# Designing an antibody against a phage tail assembly protein

The target is a phage tail assembly protein from Phyllobacteriaceae, or possibly one domain of it. Its site spans several helices and an acidic loop, and the binder is an antibody Fv.

Target sequence: MRFDLRSPINRDDIHINTVVLRKPTLADRIALAKGFAGIEPTEDAKQGREMAVAMVARLCDLPPAAVRSMAIGDFRLITEAAIAALEGGNSNA

Starting design: VH: QVQLVQSGAEVKKPGSSVKVSCKASGGTFRRSVISWVRQAPGQGLEWMGWIFLLFLNKNYAQKFQGRVIITADESSNTAYMELNSLKSEDTAVYYCAKNPLVFDPEYGELGLKSSQIWGQGTMVTVSS VL: DIVLTQTPLSLPVSLGDQASISCRSSQSLSDSDGKSYLHWYLQKPGQSPKLLIYKVSKRASGVPDRFSGSGSGTDFTLKISRVEAEDLGVYFCSQRSRKGQTTFGAGTKLELK

The two are predicted to dock like this:
Amino acid sequence: MRFDLRSPINRDDIHINTVVLRKPTLADRIALAKGFAGIEPTEDAKQGREMAVAMVARLCDLPPAAVRSMAIGDFRLITEAAIAALEGGNSNA
Amino acid sequence: QVQLVQSGAEVKKPGSSVKVSCKASGGTFRRSVISWVRQAPGQGLEWMGWIFLLFLNKNYAQKFQGRVIITADESSNTAYMELNSLKSEDTAVYYCAKNPLVFDPEYGELGLKSSQIWGQGTMVTVSS
Amino acid sequence: DIVLTQTPLSLPVSLGDQASISCRSSQSLSDSDGKSYLHWYLQKPGQSPKLLIYKVSKRASGVPDRFSGSGSGTDFTLKISRVEAEDLGVYFCSQRSRKGQTTFGAGTKLELK
Repeated sequence: MRFDLRSPINRDDIHINTVVLRKPTLADRIALAKGFAGIEPTEDAKQGREMAVAMVARLCDLPPAAVRSMAIGDFRLITEAAIAALEGGNSNA
Repeated sequence: QVQLVQSGAEVKKPGSSVKVSCKASGGTFRRSVISWVRQAPGQGLEWMGWIFLLFLNKNYAQKFQGRVIITADESSNTAYMELNSLKSEDTAVYYCAKNPLVFDPEYGELGLKSSQIWGQGTMVTVSS
Repeated sequence: DIVLTQTPLSLPVSLGDQASISCRSSQSLSDSDGKSYLHWYLQKPGQSPKLLIYKVSKRASGVPDRFSGSGSGTDFTLKISRVEAEDLGVYFCSQRSRKGQTTFGAGTKLELK
């Protein structure tokens, strides 16, 4: 899935105006589950934000710092798409 | 209509185990946290643990660590709580509750929204 | 563990009264961004608990505006501007720590005089 950023990311040598959200693999799901074992993403604002950043960074092949610099509107749209993509497949724990 | 329907009441002997089911009808199952809470007769609420269905990751209350197992079957939209080595003190109503995961644009974060729902409760009686 | 202390434990009222319930935590519930993850539940007689207020002051779906929540740090309050018969029951505050451990207050029973 392709997103044209309303506010492009500009970081030193990195200029990003388009983000591609790829289909999650089993390896993606395992890595995300392992990174947040024992942590509920929805009850601590910092941890919830870091879960959203990790999902977007992994599925869009972006550095987490680039994801943290996204404008809130772009981040919202891509985060919802990342959640929908993860919801649409089987998960293993 | 979104509902959580729990398995029926159970009478158990000390030392045995119980497995309570919690089936979700409608709504987004995998985009949810399922929590388990119990209430002994005439007492307050006691949290047992949760499972985050998107990744199937879990957290248990320290009191129940080693005795509780929380699982889910995504194909049937059903969560389970198994409590082992039952004692008379485990006599309680056991509830499941579902919290949907949403992105909260006001805070720039993932959050639980106001649409939390609860199962009807399952009475588990532990007696000789 | 974070202890939540509710006062009063019993609150007798007449219908139409204003009601106020306190929840005090043993540690600050504010995170680094100033937000507090304190919630209020109502358990009506013979029913499951239901979320009433989340994140201190936000009403759950279908909760009337006569319910309001406030507070910060360690001190939180639930107010009912005009008590109706459907509001009777036990009110619990709850929190989840950064380690993912949830605790509840002991409850406040709102009951008729």

All structures and outcomes here are computed predictions, untested by experiment. H: and L: mark the binder's heavy and light chains, each numbered sequentially; unprefixed residues are the target's. Each trial edits the incumbent, the best design so far, and is compared with it.

## Around the acidic loop

Trial 1. True or false: with alanine in place of H:Val33, isoleucine in place of H:Leu101 and phenylalanine in place of H:Leu112, predicted binding falls below the incumbent's.

Prediction: True, it binds less well. H:Val33 in CDR-H1 rests on Glu40, and the two CDR-H3 leucines meet Thr42. Their replacements lose these contacts, with phenylalanine only grazing Glu43, so a looser fit against the loop is a likely cause.

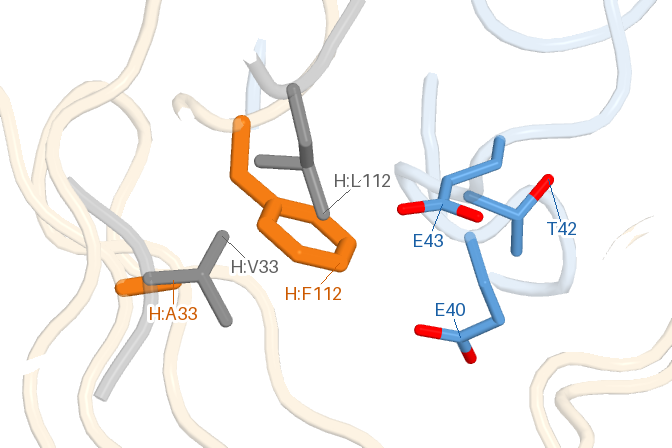
Phenylalanine at H:112 and alanine at H:33 near Glu40, Thr42 and Glu43, with old side chains gray, new ones orange and target residues blue. Throughout, dashed lines are the polar contacts of just the one model drawn; the discussion ignores those that don't recur across predictions.

Trial 2. Indicate whether alanine in place of H:Pro105, with histidine in place of L:Tyr37, raises, lowers or preserves predicted binding.

Prediction: Roughly preserves it, and the incumbent stays. Alanine loosens CDR-H3's contact with Arg76, while histidine in CDR-L1 keeps Glu43 and adds Asp44. The effects may be small or may cancel.

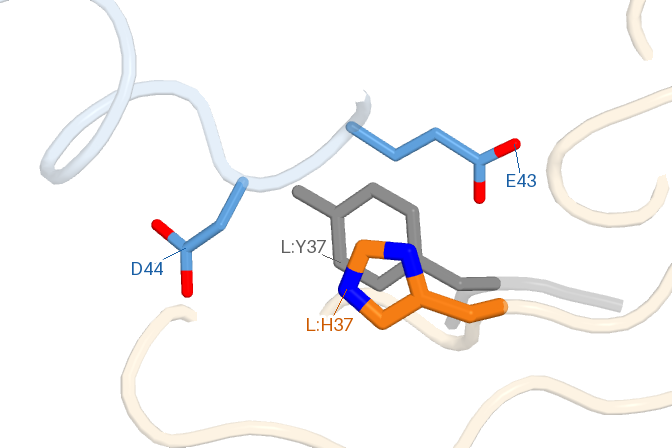
Histidine at L:37 beside Glu43 and Asp44, with the old binder overlaid on the new pose.

Trial 3. Does threonine in place of both H:Gly108 and H:Leu112 weaken or strengthen the predicted association?

Prediction: Strengthens it, and both edits are kept. Glycine's faint contacts and leucine's packing on Thr42 disappear, and neither threonine holds the target steadily, so the local contacts do not explain the gain. The pose shifts, bringing H:Val33 onto Thr42 and H:Leu54 onto Ile83.

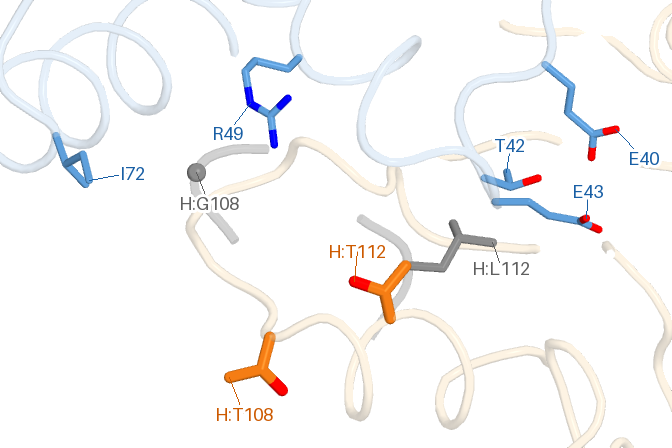
Threonines at H:108 and H:112, shown with Thr42, Arg49 and Ile72.

## The helical face and its borders

Trial 4. Identify the impact on predicted binding strength of tyrosine in place of H:Phe55, histidine in place of H:Val102 and serine in place of L:Arg96.

Prediction: It decreases sharply. In the incumbent, H:Phe55 of CDR-H2 nestles among Leu32, Phe36, Met51 and Met55, H:Val102 lies against Pro41, and L:Arg96 of CDR-L3 forms a salt bridge with Glu43. The variant has no reliable pose, so a hydroxyl among greasy residues and a lost charge pair are only suspects.

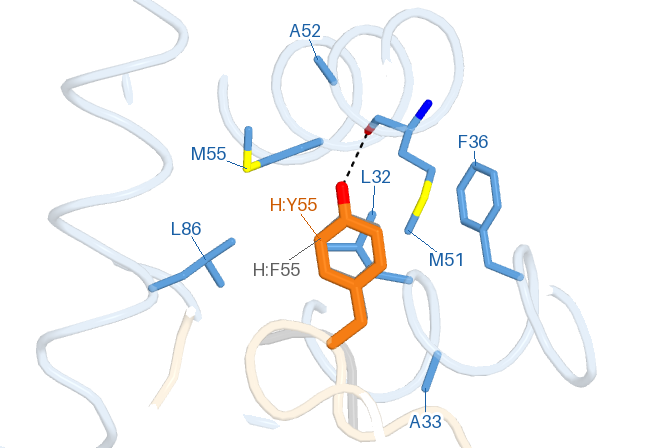
Tyrosine at H:55 with Leu32, Phe36, Met51 and Met55.

Trial 5. True or false: with leucine in place of H:Phe52 and H:Phe55, phenylalanine in place of H:Leu53 and serine in place of L:Tyr37, predicted binding falls below the incumbent's.

Prediction: True, it binds less well. As the pose shifts, both new leucines miss Met51, and the one at H:55 also leaves Phe36 and Met55, suggesting that the rings fill this surface better. H:53 loses its backbone bond to Arg29, and serine trades Asp44 for the Glu43 backbone.

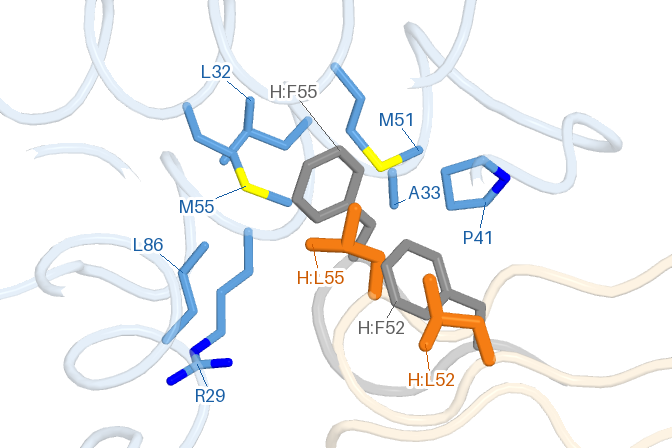
Leucines at H:52 and H:55 with Leu32, Pro41, Met51 and Met55.

Trial 6. Indicate whether tyrosine in place of H:Arg30, H:Trp50 and H:Lys113 raises, lowers or preserves predicted binding.

Prediction: Roughly preserves it, and the incumbent stays. In a shifted pose, H:30 exchanges Glu87 for Arg29 and Leu86. H:50 leaves Gly38 and Ile39 but still hydrogen-bonds to Glu40, and H:113 still meets Glu43, which may explain the tolerance.

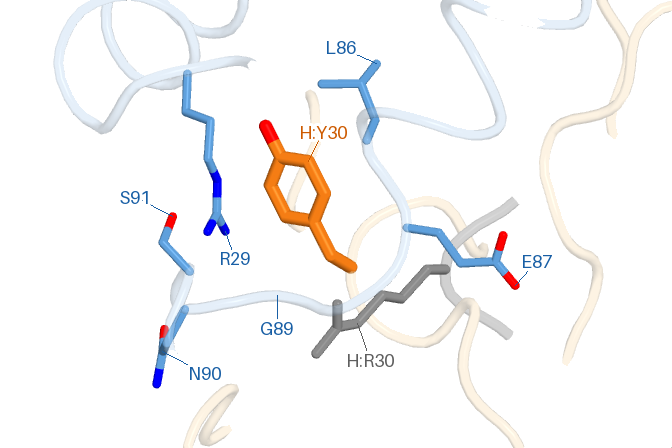
Tyrosine at H:30 near Arg29, Leu86 and Glu87.

Trial 7. Does lysine in place of both H:Thr28 and H:Leu54 weaken or strengthen the predicted association?

Prediction: Weakens it greatly, leaving no trustworthy pose. H:Thr28 only brushes Glu87, whereas H:Leu54 covers Ile83 and Leu86. A positive charge on that nonpolar patch, close to Arg29, is plausibly the costlier edit.

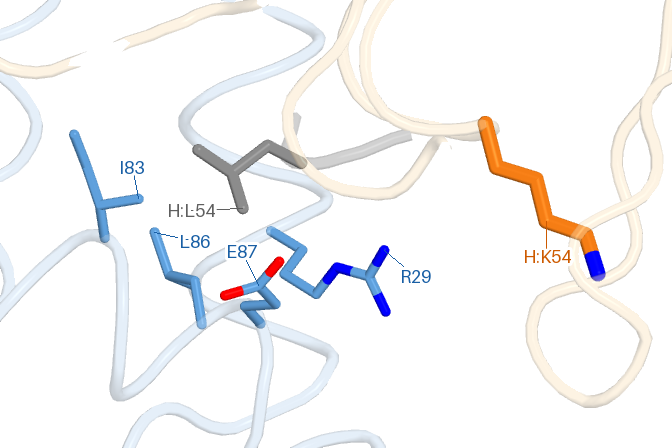
Lysine at H:54, overlaid on the earlier pose, with Arg29, Ile83 and Leu86.

Trial 8. Identify the impact on predicted binding strength of glycine in place of H:Leu56, glutamate in place of H:Pro105 and serine in place of H:Tyr107.

Prediction: It increases, and all three edits are kept. Glycine gives up Arg29, glutamate only skims the Arg76 that proline lay against, and H:107 has no steady contact either way. The gain may come from a pose shift that sets H:Phe103 on Arg76 and Thr79.

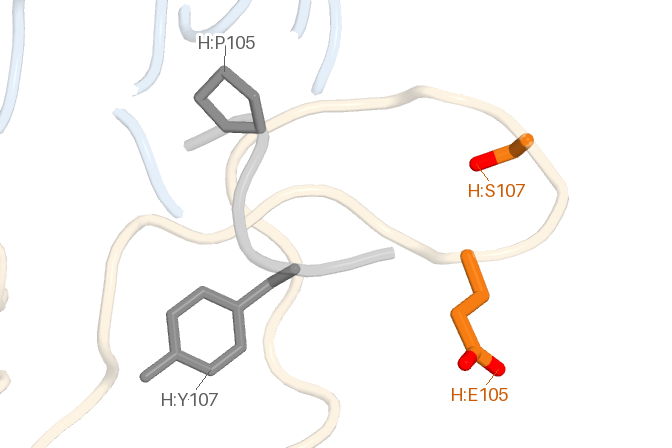
Glutamate at H:105 and serine at H:107, with the old binder overlaid and no target residue near enough to draw.

Trial 9. True or false: with leucine in place of H:Phe52 and threonine in place of H:Asn99, predicted binding falls below the incumbent's.

Prediction: True, it binds less well. H:52 still meets Pro41 and Met51, and H:99 still meets Thr42. Although H:Val33 slips off Pro41, the contacts offer no clear cause.

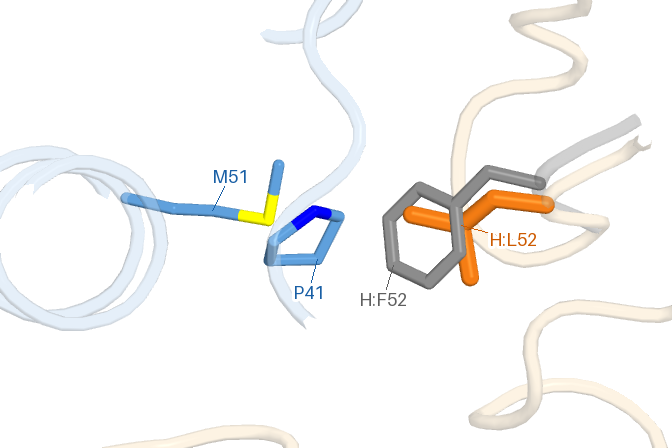
Leucine at H:52 with Pro41 and Met51.

## CDR-H3 and its neighbours

Trial 10. Indicate whether arginine in place of H:Glu109, with lysine in place of H:Gly111, raises, lowers or preserves predicted binding.

Prediction: Raises it, and both edits are kept. Glutamate rests on Ala45; in the shifted pose, arginine hydrogen-bonds to the backbone of Glu43 and Ala45 and lies along Gly48 and Arg49. Lysine packs on Glu43, which glycine hardly reaches. Positive charge probably suits this acidic loop.

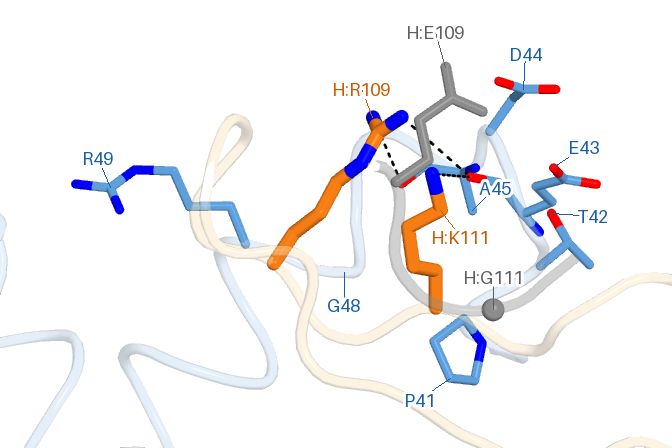
Arginine at H:109 and lysine at H:111 with Glu43, Ala45, Gly48 and Arg49, the old binder overlaid.

Trial 11. Does methionine in place of H:Leu101, with tyrosine in place of H:Lys111, weaken or strengthen the predicted association?

Prediction: Does neither appreciably, so the incumbent stays. Methionine sits more loosely on Pro41, while tyrosine takes over the packing on Glu43. A charge at H:111 thus seems dispensable.

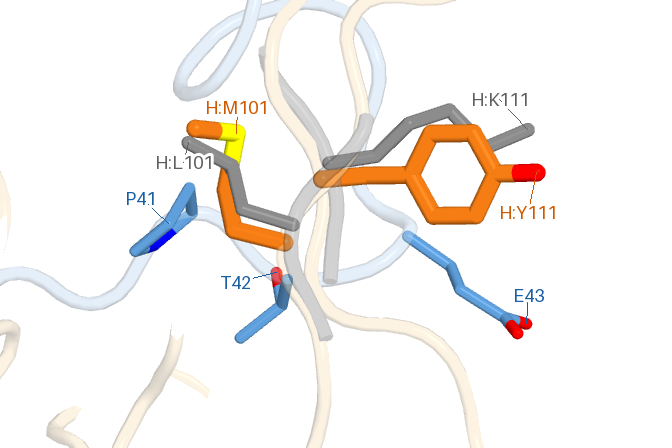
Tyrosine at H:111 and methionine at H:101 beside Pro41 and Glu43.

Trial 12. Identify the impact on predicted binding strength of leucine in place of H:Gly56, threonine in place of H:Ser107, valine in place of H:Thr112 and phenylalanine in place of L:Tyr37.

Prediction: It decreases. By now H:Thr112 bonds to the Pro41 backbone through both main chain and side chain; valine lacks the hydroxyl and keeps only the first bond, a possible cause. L:37 moves from Asp44 to Glu43, H:56 regains Arg29, and H:107 still grazes Arg49.

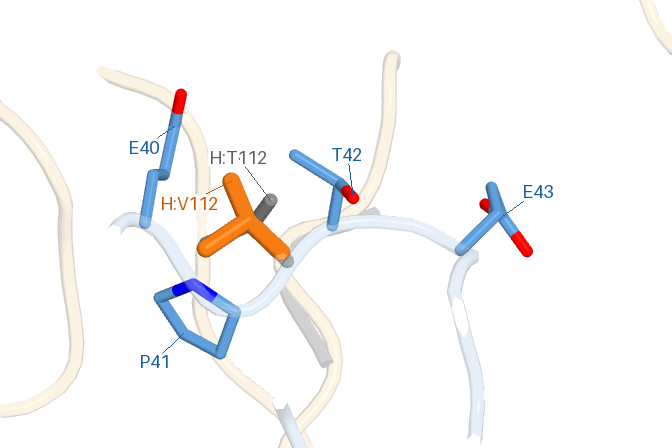
Valine at H:112 beside Glu40, Pro41 and Thr42.

Trial 13. True or false: with isoleucine in place of H:Leu54, arginine in place of H:Lys58 and tyrosine in place of H:Asn59 and H:Phe103, predicted binding falls below the incumbent's.

Prediction: True, and by a wide margin. H:54 loses Ile83, H:58 and H:59 both release Gly38, and H:Thr112 loses its main-chain bond to Pro41. Tyrosine at H:103 keeps phenylalanine's partners, so the damage may lie mainly in CDR-H2.

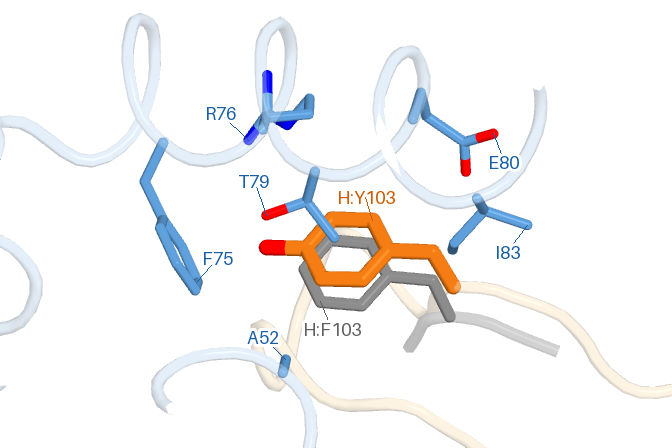
Tyrosine at H:103 with Phe75, Arg76, Thr79 and Glu80.

Trial 14. Indicate whether asparagine in place of H:Gly56, leucine in place of H:Phe103, glutamine in place of H:Glu105 and arginine in place of L:Tyr37 raise, lower or preserve predicted binding.

Prediction: They lower it greatly. Leucine loses the ring's contacts with Phe75 and Arg76, L:37 leaves Asp44 for Glu43, and H:56 still only brushes Ala33. Glutamine turns a repulsion with Glu80 into a hydrogen bond, apparently too little to offset the lost packing.

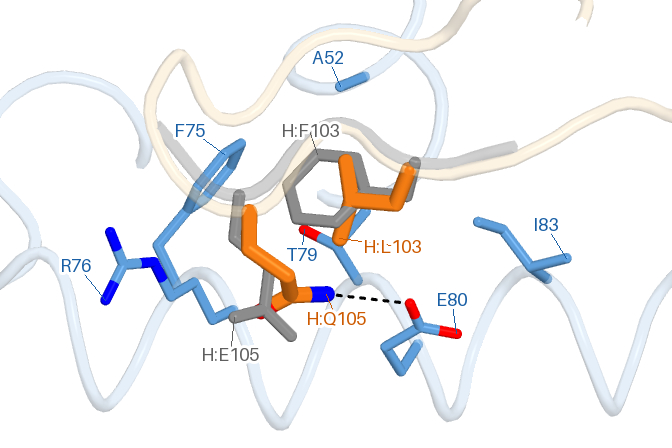
Leucine at H:103 and glutamine at H:105 with Phe75, Arg76 and Glu80.

## Across both chains

Trial 15. Does the variant with glutamine in place of H:Arg31 and L:Asp33, arginine in place of H:Thr108 and lysine in place of L:Arg96 weaken or strengthen the predicted association?

Prediction: Strengthens it, and all four edits are kept. H:108 trades a hydrogen bond with Arg49 for one to the Met70 backbone and adds Ile72 to its Phe75 contact, a reach that may help. H:31 loses its Glu80 salt bridge but stays on Ile83, L:96 remains paired with Glu40, and L:33 makes no steady contact.

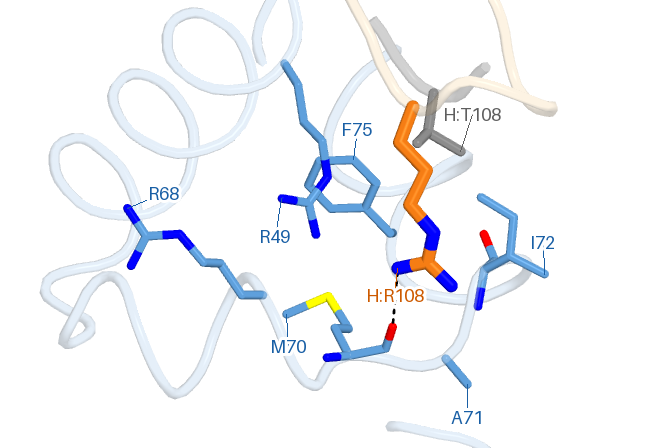
Arginine at H:108 with Arg49, Met70, Ile72 and Phe75.

Trial 16. Identify the impact on predicted binding strength of leucine in place of H:Phe52, alanine in place of H:Leu54, arginine in place of L:Lys35 and glycine in place of L:Tyr54.

Prediction: It decreases sharply. The smaller CDR-H2 side chains abandon Met51, Ile83 and Leu86, probably leaving nonpolar surface uncovered. L:35 also loses its Asp44 salt bridge, and framework position L:54 its faint touch on Glu43.

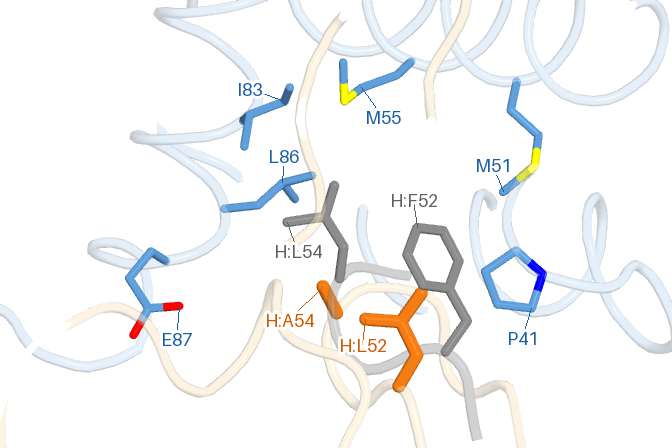
Alanine at H:54 and leucine at H:52 with Pro41, Met51, Ile83 and Leu86.

Trial 17. True or false: with histidine in place of H:Thr28 and H:Lys111, methionine in place of H:Gln31 and serine in place of L:Lys96, predicted binding falls below the incumbent's.

Prediction: True, it binds far less well. H:28 keeps Glu87, and methionine adds Met55, Leu86 and Glu87. But H:111 leaves Glu43, and serine swaps the Glu40 salt bridge for a hydrogen bond to Glu43. H:Val33 loses Glu40 too, as does the H:Trp50 hydrogen bond, so a weakened hold on the loop may outweigh the new packing.

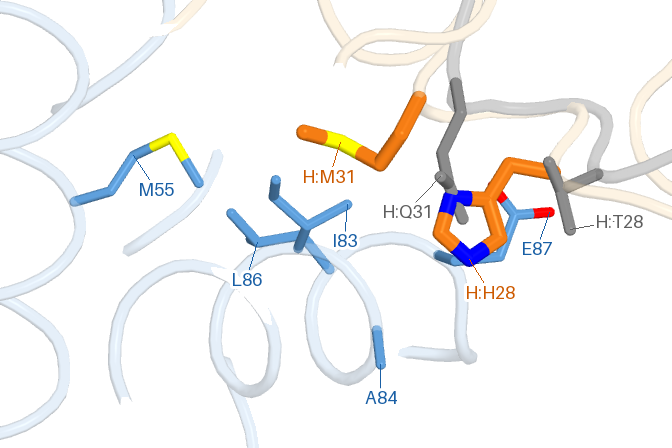
Methionine at H:31 and histidine at H:28 with Met55, Ile83, Leu86 and Glu87.

## The whole interface

The best design comes from trial 15 and carries forward the edits of trials 3, 8 and 10. It is predicted to bind far better than the start, with a confidently modelled interface.

Final design: VH: QVQLVQSGAEVKKPGSSVKVSCKASGGTFRQSVISWVRQAPGQGLEWMGWIFLLFGNKNYAQKFQGRVIITADESSNTAYMELNSLKSEDTAVYYCAKNPLVFDEESRRLKTKSSQIWGQGTMVTVSS VL: DIVLTQTPLSLPVSLGDQASISCRSSQSLSDSQGKSYLHWYLQKPGQSPKLLIYKVSKRASGVPDRFSGSGSGTDFTLKISRVEAEDLGVYFCSQKSRKGQTTFGAGTKLELK

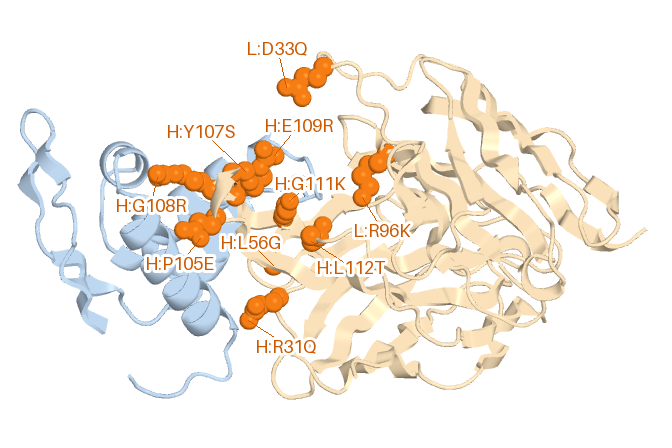
The final complex, with the target pale blue, the binder pale orange and side chains that differ from the start as orange spheres.

## What the target wants

Because edits come in groups, each preference is an inference. On the helices, the predictions favor large nonpolar side chains: H:Phe52 on Pro41 and Met51, H:Phe55 among Leu32, Phe36 and the methionines, H:Leu54 on Ile83 and Leu86, and H:Phe103 along Phe75, Arg76 and Thr79. The unedited H:Leu110 also packs against Met51, Met55 and Ile83.

At the acidic loop, they favor positive partners at L:96 for Glu40 and L:35 for Asp44, a threonine hydroxyl at H:112 for the Pro41 backbone, and close CDR-H2 contact with Gly38. Arginines at H:108 and H:109 suit the target's accessible backbone, while H:30, H:50, H:111 and H:113 appear to tolerate tyrosine.

The predictions argue against shrinking the three phenylalanines or adding hydroxyls at H:55 and H:103, against lysine, isoleucine or alanine at H:54, and against serine at L:96.